Side-chain edits to a nanobody against an archaeal MobA-like protein

The target is the MobA-like NTP transferase domain-containing protein of a Candidatus Bathyarchaeota archaeon.

Target sequence: MDALIMAGGPGSRMGKGYEKPLIKVCGKPMVEWVVEAAVESGAVSRIIVAVTEKTRRTGEAVAKLPVEVTKTPGLGYIEDYKRAIKKLKLSEVLILPSDLPLIRGDTLRYVINCYRRSNKPALSVMVPLNVYKKLNLHPGYVFEVNGELVSPAGVNVMDGGKVDEERVEQEVLIMEEEGLAVNVNAPKELKLAERLMRKTRKF

Starting nanobody, numbered sequentially along the chain: QVQLQESGGGLVQPGGSLRLSCAASGSISEAKYSGWYRQPPGKQREWVATILRNGTTRYADSVKGRFAISRDNAKNTVYLQMNDLKPEDTAVYYCNAEYRRGSSWGQGTQVTVSS

Predicted structure:
Amino acid sequence: MDALIMAGGPGSRMGKGYEKPLIKVCGKPMVEWVVEAAVESGAVSRIIVAVTEKTRRTGEAVAKLPVEVTKTPGLGYIEDYKRAIKKLKLSEVLILPSDLPLIRGDTLRYVINCYRRSNKPALSVMVPLNVYKKLNLHPGYVFEVNGELVSPAGVNVMDGGKVDEERVEQEVLIMEEEGLAVNVNAPKELKLAERLMRKTRKF
Amino acid sequence: QVQLQESGGGLVQPGGSLRLSCAASGSISEAKYSGWYRQPPGKQREWVATILRNGTTRYADSVKGRFAISRDNAKNTVYLQMNDLKPEDTAVYYCNAEYRRGSSWGQGTQVTVSS
Repeated sequence: MDALIMAGGPGSRMGKGYEKPLIKVCGKPMVEWVVEAAVESGAVSRIIVAVTEKTRRTGEAVAKLPVEVTKTPGLGYIEDYKRAIKKLKLSEVLILPSDLPLIRGDTLRYVINCYRRSNKPALSVMVPLNVYKKLNLHPGYVFEVNGELVSPAGVNVMDGGKVDEERVEQEVLIMEEEGLAVNVNAPKELKLAERLMRKTRKF
Repeated sequence: QVQLQESGGGLVQPGGSLRLSCAASGSISEAKYSGWYRQPPGKQREWVATILRNGTTRYADSVKGRFAISRDNAKNTVYLQMNDLKPEDTAVYYCNAEYRRGSSWGQGTQVTVSS
């Protein structure tokens, strides 16, 4: 299982010239928190950080981390990870956004184990809407799964050999975890992430 | 701050082997992870191998099957056994250890694989 961390998001909501993956949460860039979670999971062999022309400084900053760096065209989250999977010929891949600084290694290990037990070529992590409501956050997309309203976390596992298939059978994994709901795009979310991180981690 | 010192670099023919050592001034077993990086001539530093506190090892795709990372906690030393060396393995090799309080880096050792 390889990890592919998508770090191509410009920080347009945070001002011009910012790279979203480098926004610091409790003194550490968000991308570094996500890399650390992948390392601490004990369940991934390669960690690849995908950057775009708009996140060149992110590529330089992560060179000191136990990661490989690849460049993607910046055509959107899904298009970019499909291109990275094909370019690098990844077989099984955990796909992560770089804007989830609260994500934990134990969470990633659990997701990988659920993927393997499902015997399906893909898995998508979903968060119930009540988690967002408790945090006073707005989810992106909303789906109904078995009568429950959920939003995708952006955490996926897939068979890289199936990236070009129009339909890929997937397991839906619903997780009530705050760390999967706090995407940091703006100062309000940053303050929330720092508050939650201080409650759960030693500094 | 824990200090790291690399040794064991040098000139070697293609197909040859080298063993790099990284001596730590403090406890290497308390690092979250430690590892090796390299900077090829004119290129950015790149990751080579990592060993976690629990002994799990990880490798970059370009070195998998040729390089082996190990650790001796009693000697506070991390090793990189490099086999089947190729000209593209030519680089300055850096040791790293990641602690709760921060990163430690060595000054580097040159490895040259001459055709």

Every structure and effect described here comes from computational prediction, not measurement.

The starting nanobody is the first template. The first variant carries Y33V in CDR1, where the tyrosine rests against target V39 and P66. Predicted affinity falls sharply, and the model cannot place the nanobody with confidence. Valine is probably too short to cover both hydrophobic residues as the ring does.

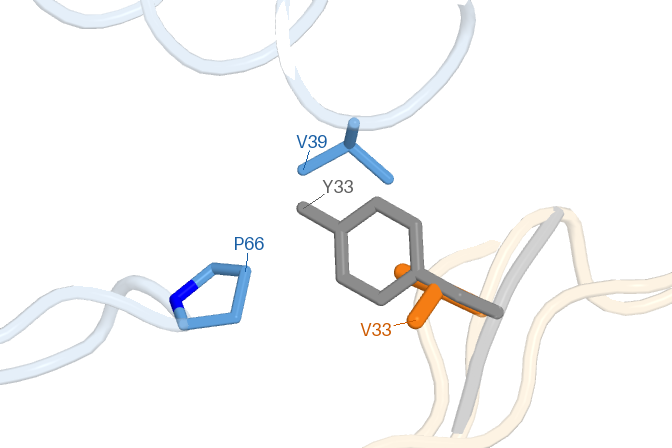
Y33V overlaid on the template's pose near target V39 and P66, with the old side chain gray, the new one orange and target residues blue. Only one of the repeated predictions is pictured each time, with dashes for its possible hydrogen bonds; a bond that most other predictions lack is treated as absent in the text.

L52I alters a CDR2 leucine that grazes target V39 and G42. This variant is predicted to bind more weakly. The isoleucine sits against V39, and binder K32 and T56 gain contacts, but framework Y37 and W47 lose theirs with target P66 and E68, respectively. Branching nearer the backbone may shift the nanobody at the framework's expense.

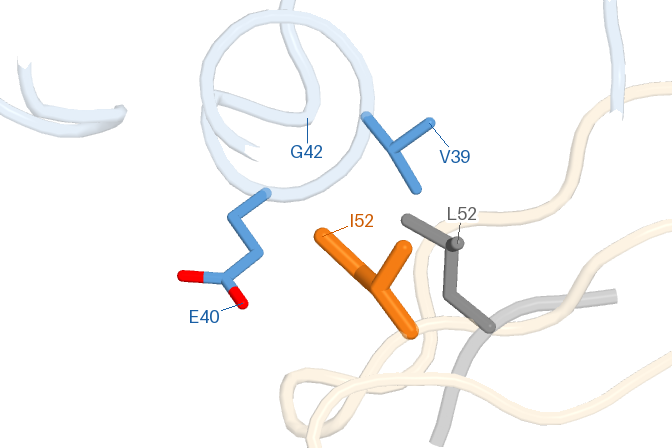
L52I with target V39, E40 and G42.

Y33H/R100L replaces the tyrosine over target V39 and P66 together with a CDR3 arginine that just reaches target K202. Predicted affinity drops steeply, and no reliable pose emerges. The edits are not separated, but the valine result casts suspicion on position 33, where histidine is smaller and more polar than tyrosine.

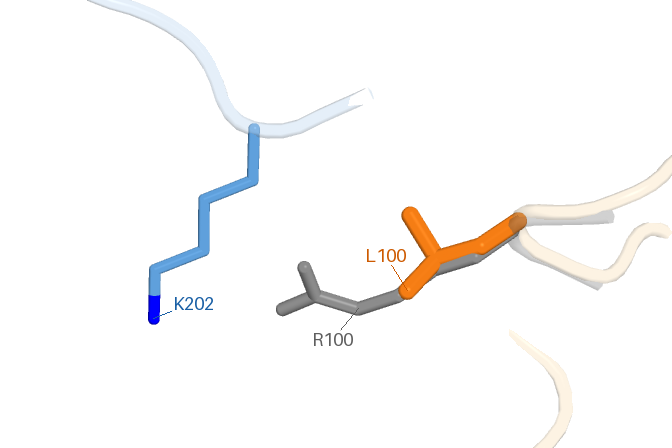
R100L overlaid on the template's pose near target K202.

L52Y/R58N changes two CDR2 residues, the leucine beside target V39 and G42 and an arginine lying against target S45. The variant is predicted to bind far more weakly, with its placement uncertain. The ring may crowd the target or the asparagine may fall short of it.

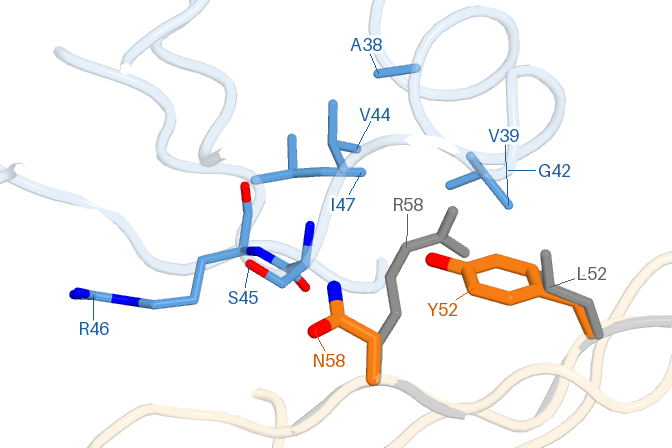
L52Y/R58N overlaid on the template's pose near target A38, V39, G42 and V44 to I47.

Y59F removes the hydroxyl from a CDR2 tyrosine in marginal contact with target R46. Predicted affinity is essentially unchanged, and the template stays. Phenylalanine keeps the same faint contact, so the hydroxyl appears dispensable.

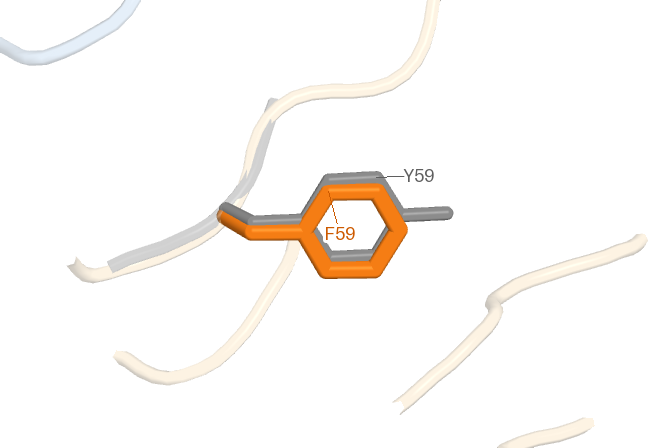
Y59F, with no target residue close enough to be drawn.

T56N/E98Y edits one residue in CDR2 and one in CDR3, neither in steady contact with the target. Predicted affinity rises, and this variant becomes the template. N56 makes no lasting contact, whereas Y98 hydrogen-bonds to target K28 and E32. Binder K32 is no longer close to the like charge of K28, although binder Y37 loses a hydrogen bond to the backbone of target K64. Tyrosine plausibly helps by reaching both charged residues without bringing another negative charge toward target E32, but neither edit is tested alone.

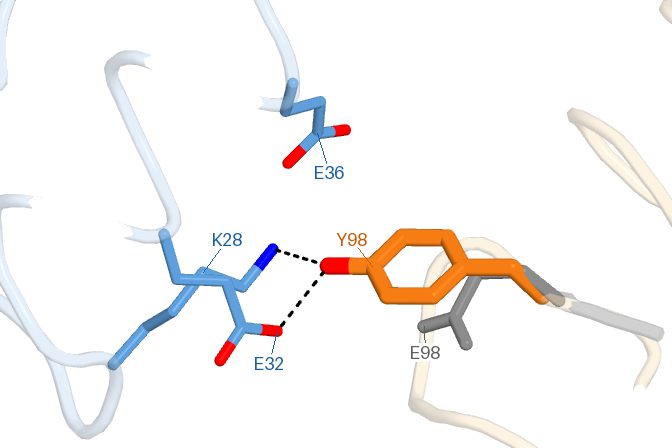
E98Y with target K28, E32 and E36.

L52Y/Y98R replaces the leucine at the edge of target V39 and the tyrosine newly bonded to target K28 and E32. The variant is predicted to bind much more weakly and has no dependable pose. Either edit could be responsible, though this is the second large loss involving tyrosine at 52.

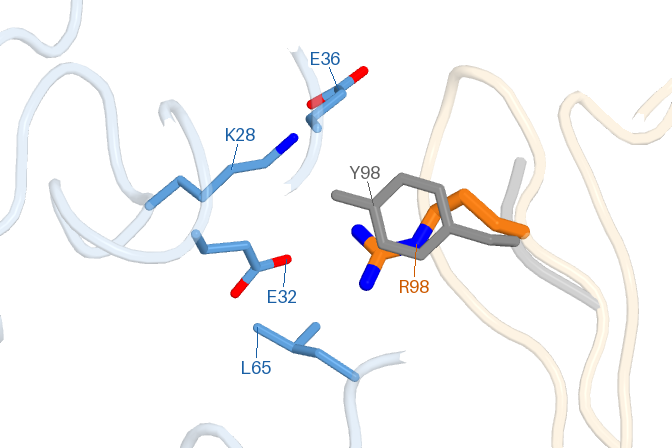
Y98R overlaid on the template's pose near target K28, E32, E36 and L65.

L52Y/R101F pairs the same edit beside target V39 with the replacement of a CDR3 arginine that has no stable partner. Predicted affinity falls a long way, and the docking is uncertain. Since R101 lies outside the steady contacts, crowding at 52 is the likelier cause.

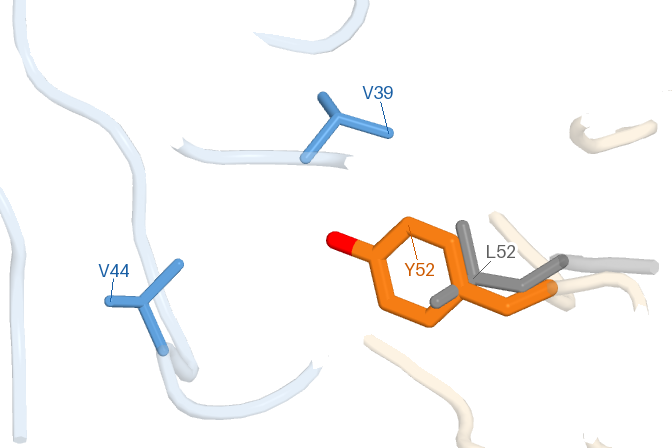
L52Y with target V39 and V44.

In L52F/Y98M, the leucine near target V39 becomes phenylalanine, and the tyrosine bonded to target K28 and E32 becomes methionine. A large fall in predicted affinity follows, without a trustworthy pose. Phenylalanine has nearly the bulk of tyrosine, and methionine cannot stand in for a hydroxyl, so both edits may contribute.

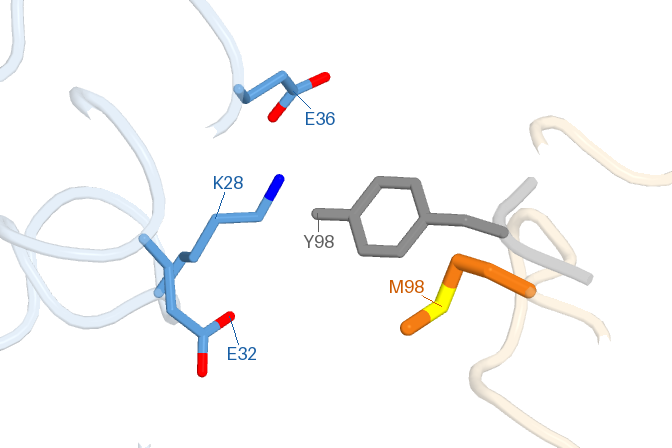
Y98M with target K28, E32 and E36.

Y33H/Y98D exchanges two tyrosines, one covering target V39 and P66 and one bonded to target K28 and E32. This variant is predicted to bind far more weakly, and no convincing complex forms. Histidine may cover the hydrophobic pair poorly, while aspartate brings negative charge toward target E32 and E36.

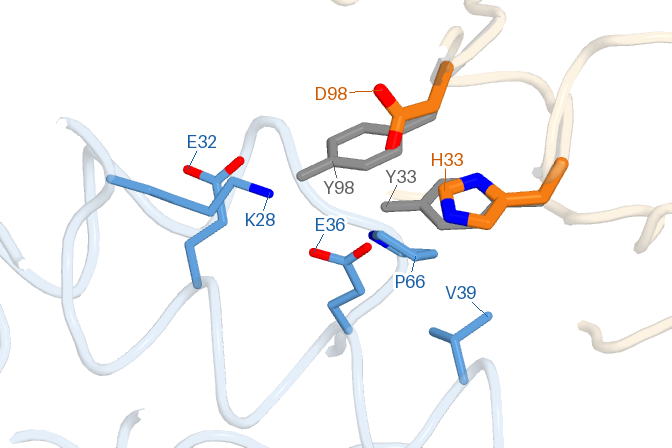
Y33H/Y98D overlaid on the template's pose near target K28, E32, E36, V39 and P66.

R101F alone alters the CDR3 arginine that lacks a steady contact. Predicted affinity holds level, and the edit is not kept. Phenylalanine finds no partner either, which points to L52Y as the cause of the loss with L52Y/R101F.

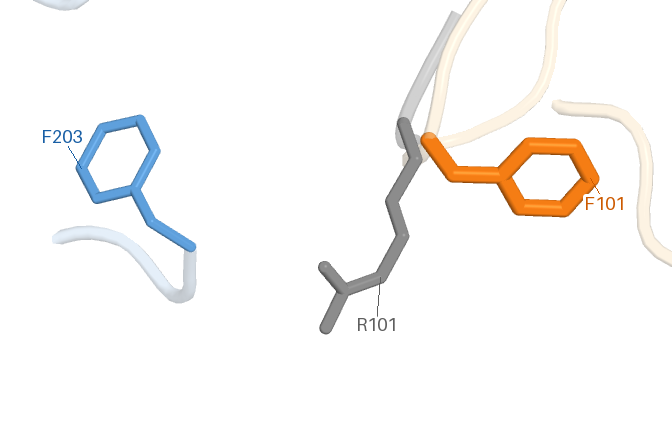
R101F with target F203.

K32R/Y98S changes the CDR1 lysine that forms salt bridges with target E36 and E40, along with the tyrosine bonded to target K28 and E32. Predicted affinity falls heavily, leaving the pose in doubt. Arginine keeps the charge but changes its geometry, and serine's hydroxyl probably cannot reach as far as tyrosine's. Their shares of the loss are unknown.

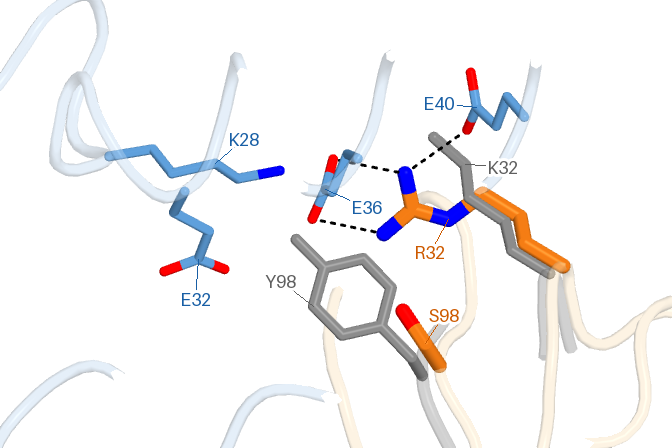
K32R/Y98S with target K28, E32, E36 and E40.

T50Y/Y98F enlarges a CDR2 threonine that brushes target P66 and removes the hydroxyl that bonds to target K28 and E32. The variant is predicted to bind much more weakly and cannot be placed reliably. The starting design docks without those hydrogen bonds, so crowding at 50 is a plausible contributor.

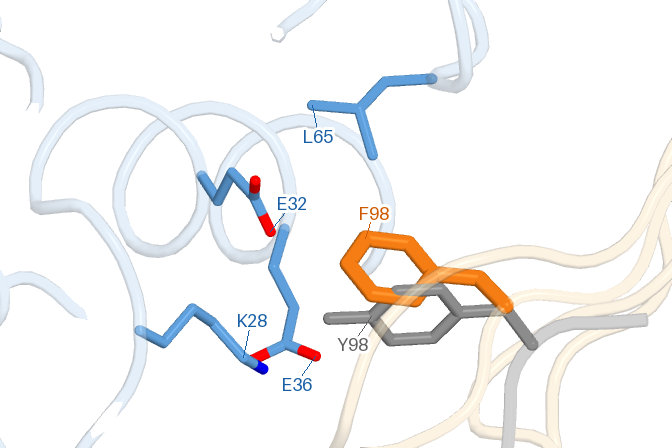
Y98F with target K28, E32, E36 and L65.

T50V/N56Q edits the same threonine beside target P66 and the CDR2 asparagine that has no regular partner. Predicted affinity barely moves, and the template is retained. V50 settles against P66, and Q56 skims target G42. Binder K32, Y37 and L52 gain contacts, but Y37 loses target P66, and binder W47 loses target V67 and E68. The gains and losses seem to cancel.

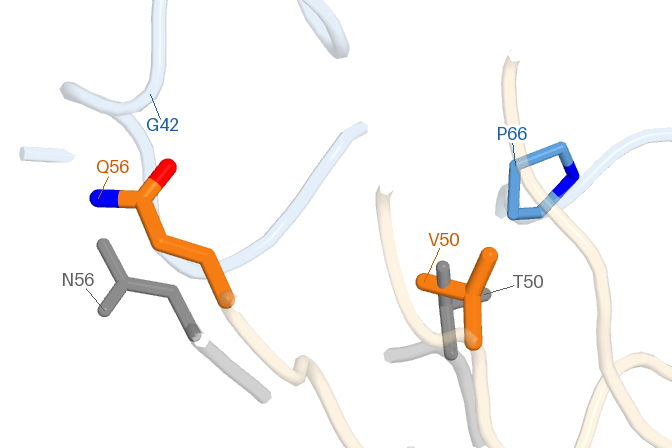
T50V/N56Q with target G42 and P66.

S34T/Y98R combines a CDR1 serine that has no steady contact with the tyrosine bonded to target K28 and E32. This variant is predicted to bind about as tightly as the template, which remains in place. T34 stays out of contact, while R98 forms salt bridges with target E32 and E36. Repulsion may offset them, since both R98 and binder K32 now lie near target K28. Arginine is thus tolerated here, further implicating L52Y in the loss with L52Y/Y98R.

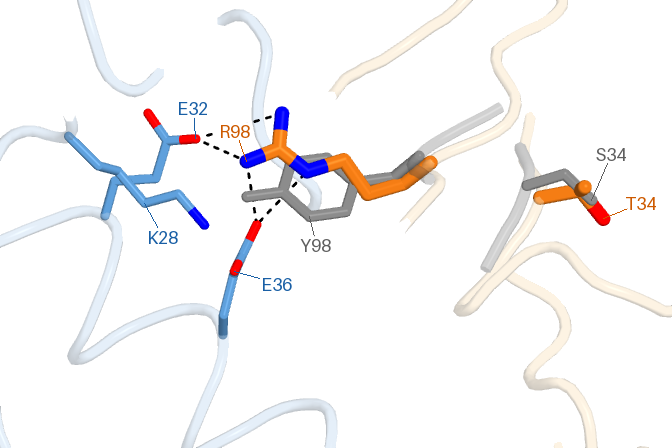
S34T/Y98R with target K28, E32 and E36.

R58M replaces the CDR2 arginine that lies against target S45. Predicted affinity rises substantially, and the variant becomes the template. Methionine nestles against target V44, S45 and I47. Binder L52 closes on target V39, and binder N56 and Y37 hydrogen-bond to the backbones of target G42 and K64, respectively, though Y37 loses target P66. A long, uncharged side chain probably suits this partly hydrophobic patch better than arginine, whose charge lies near target R46, or the short, polar asparagine tried earlier.

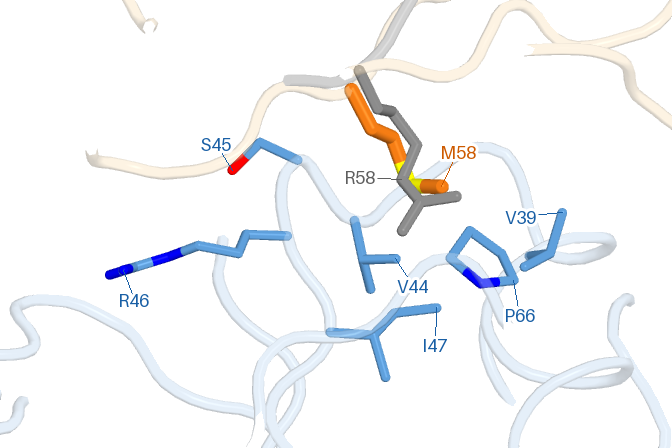
R58M with target V39, V44, S45, R46, I47 and P66.

The best design overall carries T56N/R58M/E98Y. It is predicted to bind far more tightly than the starting nanobody, with a confidently modelled interface.

Final sequence: QVQLQESGGGLVQPGGSLRLSCAASGSISEAKYSGWYRQPPGKQREWVATILRNGNTMYADSVKGRFAISRDNAKNTVYLQMNDLKPEDTAVYYCNAYYRRGSSWGQGTQVTVSS

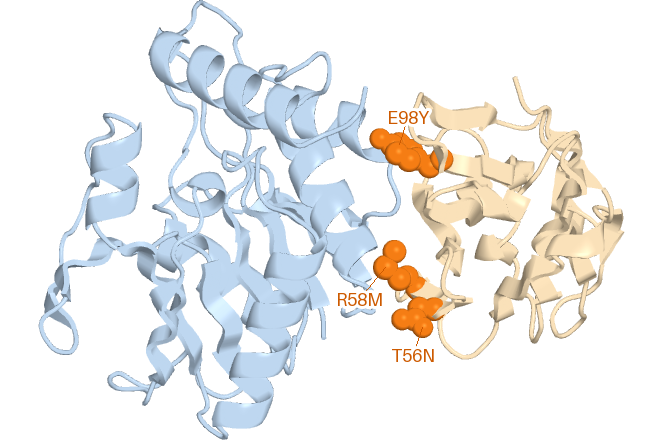
The final complex, with the target pale blue, the nanobody pale orange and side chains that differ from the start as orange spheres.

Against this target, the predictions favor hydrophobic coverage flanked by matched polar groups. On the binder, that means tyrosine at 33 over target V39 and P66, leucine at 52 beside V39, and methionine at 58 against target V44 and I47, the clearest single gain. They also favor lysine at 32 facing target E36 and E40, and a long hydrogen-bond donor at 98, tyrosine or possibly arginine, reaching target E32. Binder N56 adds a hydrogen bond to the target backbone. Framework Y37, W47 and W105 cover the target stretch from K64 to E68, and binder D61 pairs with target R46, although these four were never edited.

The predictions disfavor smaller residues at 33 and isoleucine or aromatic rings at 52. Tyrosine at 50, arginine at 32 and short or nonpolar residues at 98 also warrant caution, though each was seen only alongside another edit. Phenylalanine at 59 or 101 makes little predicted difference.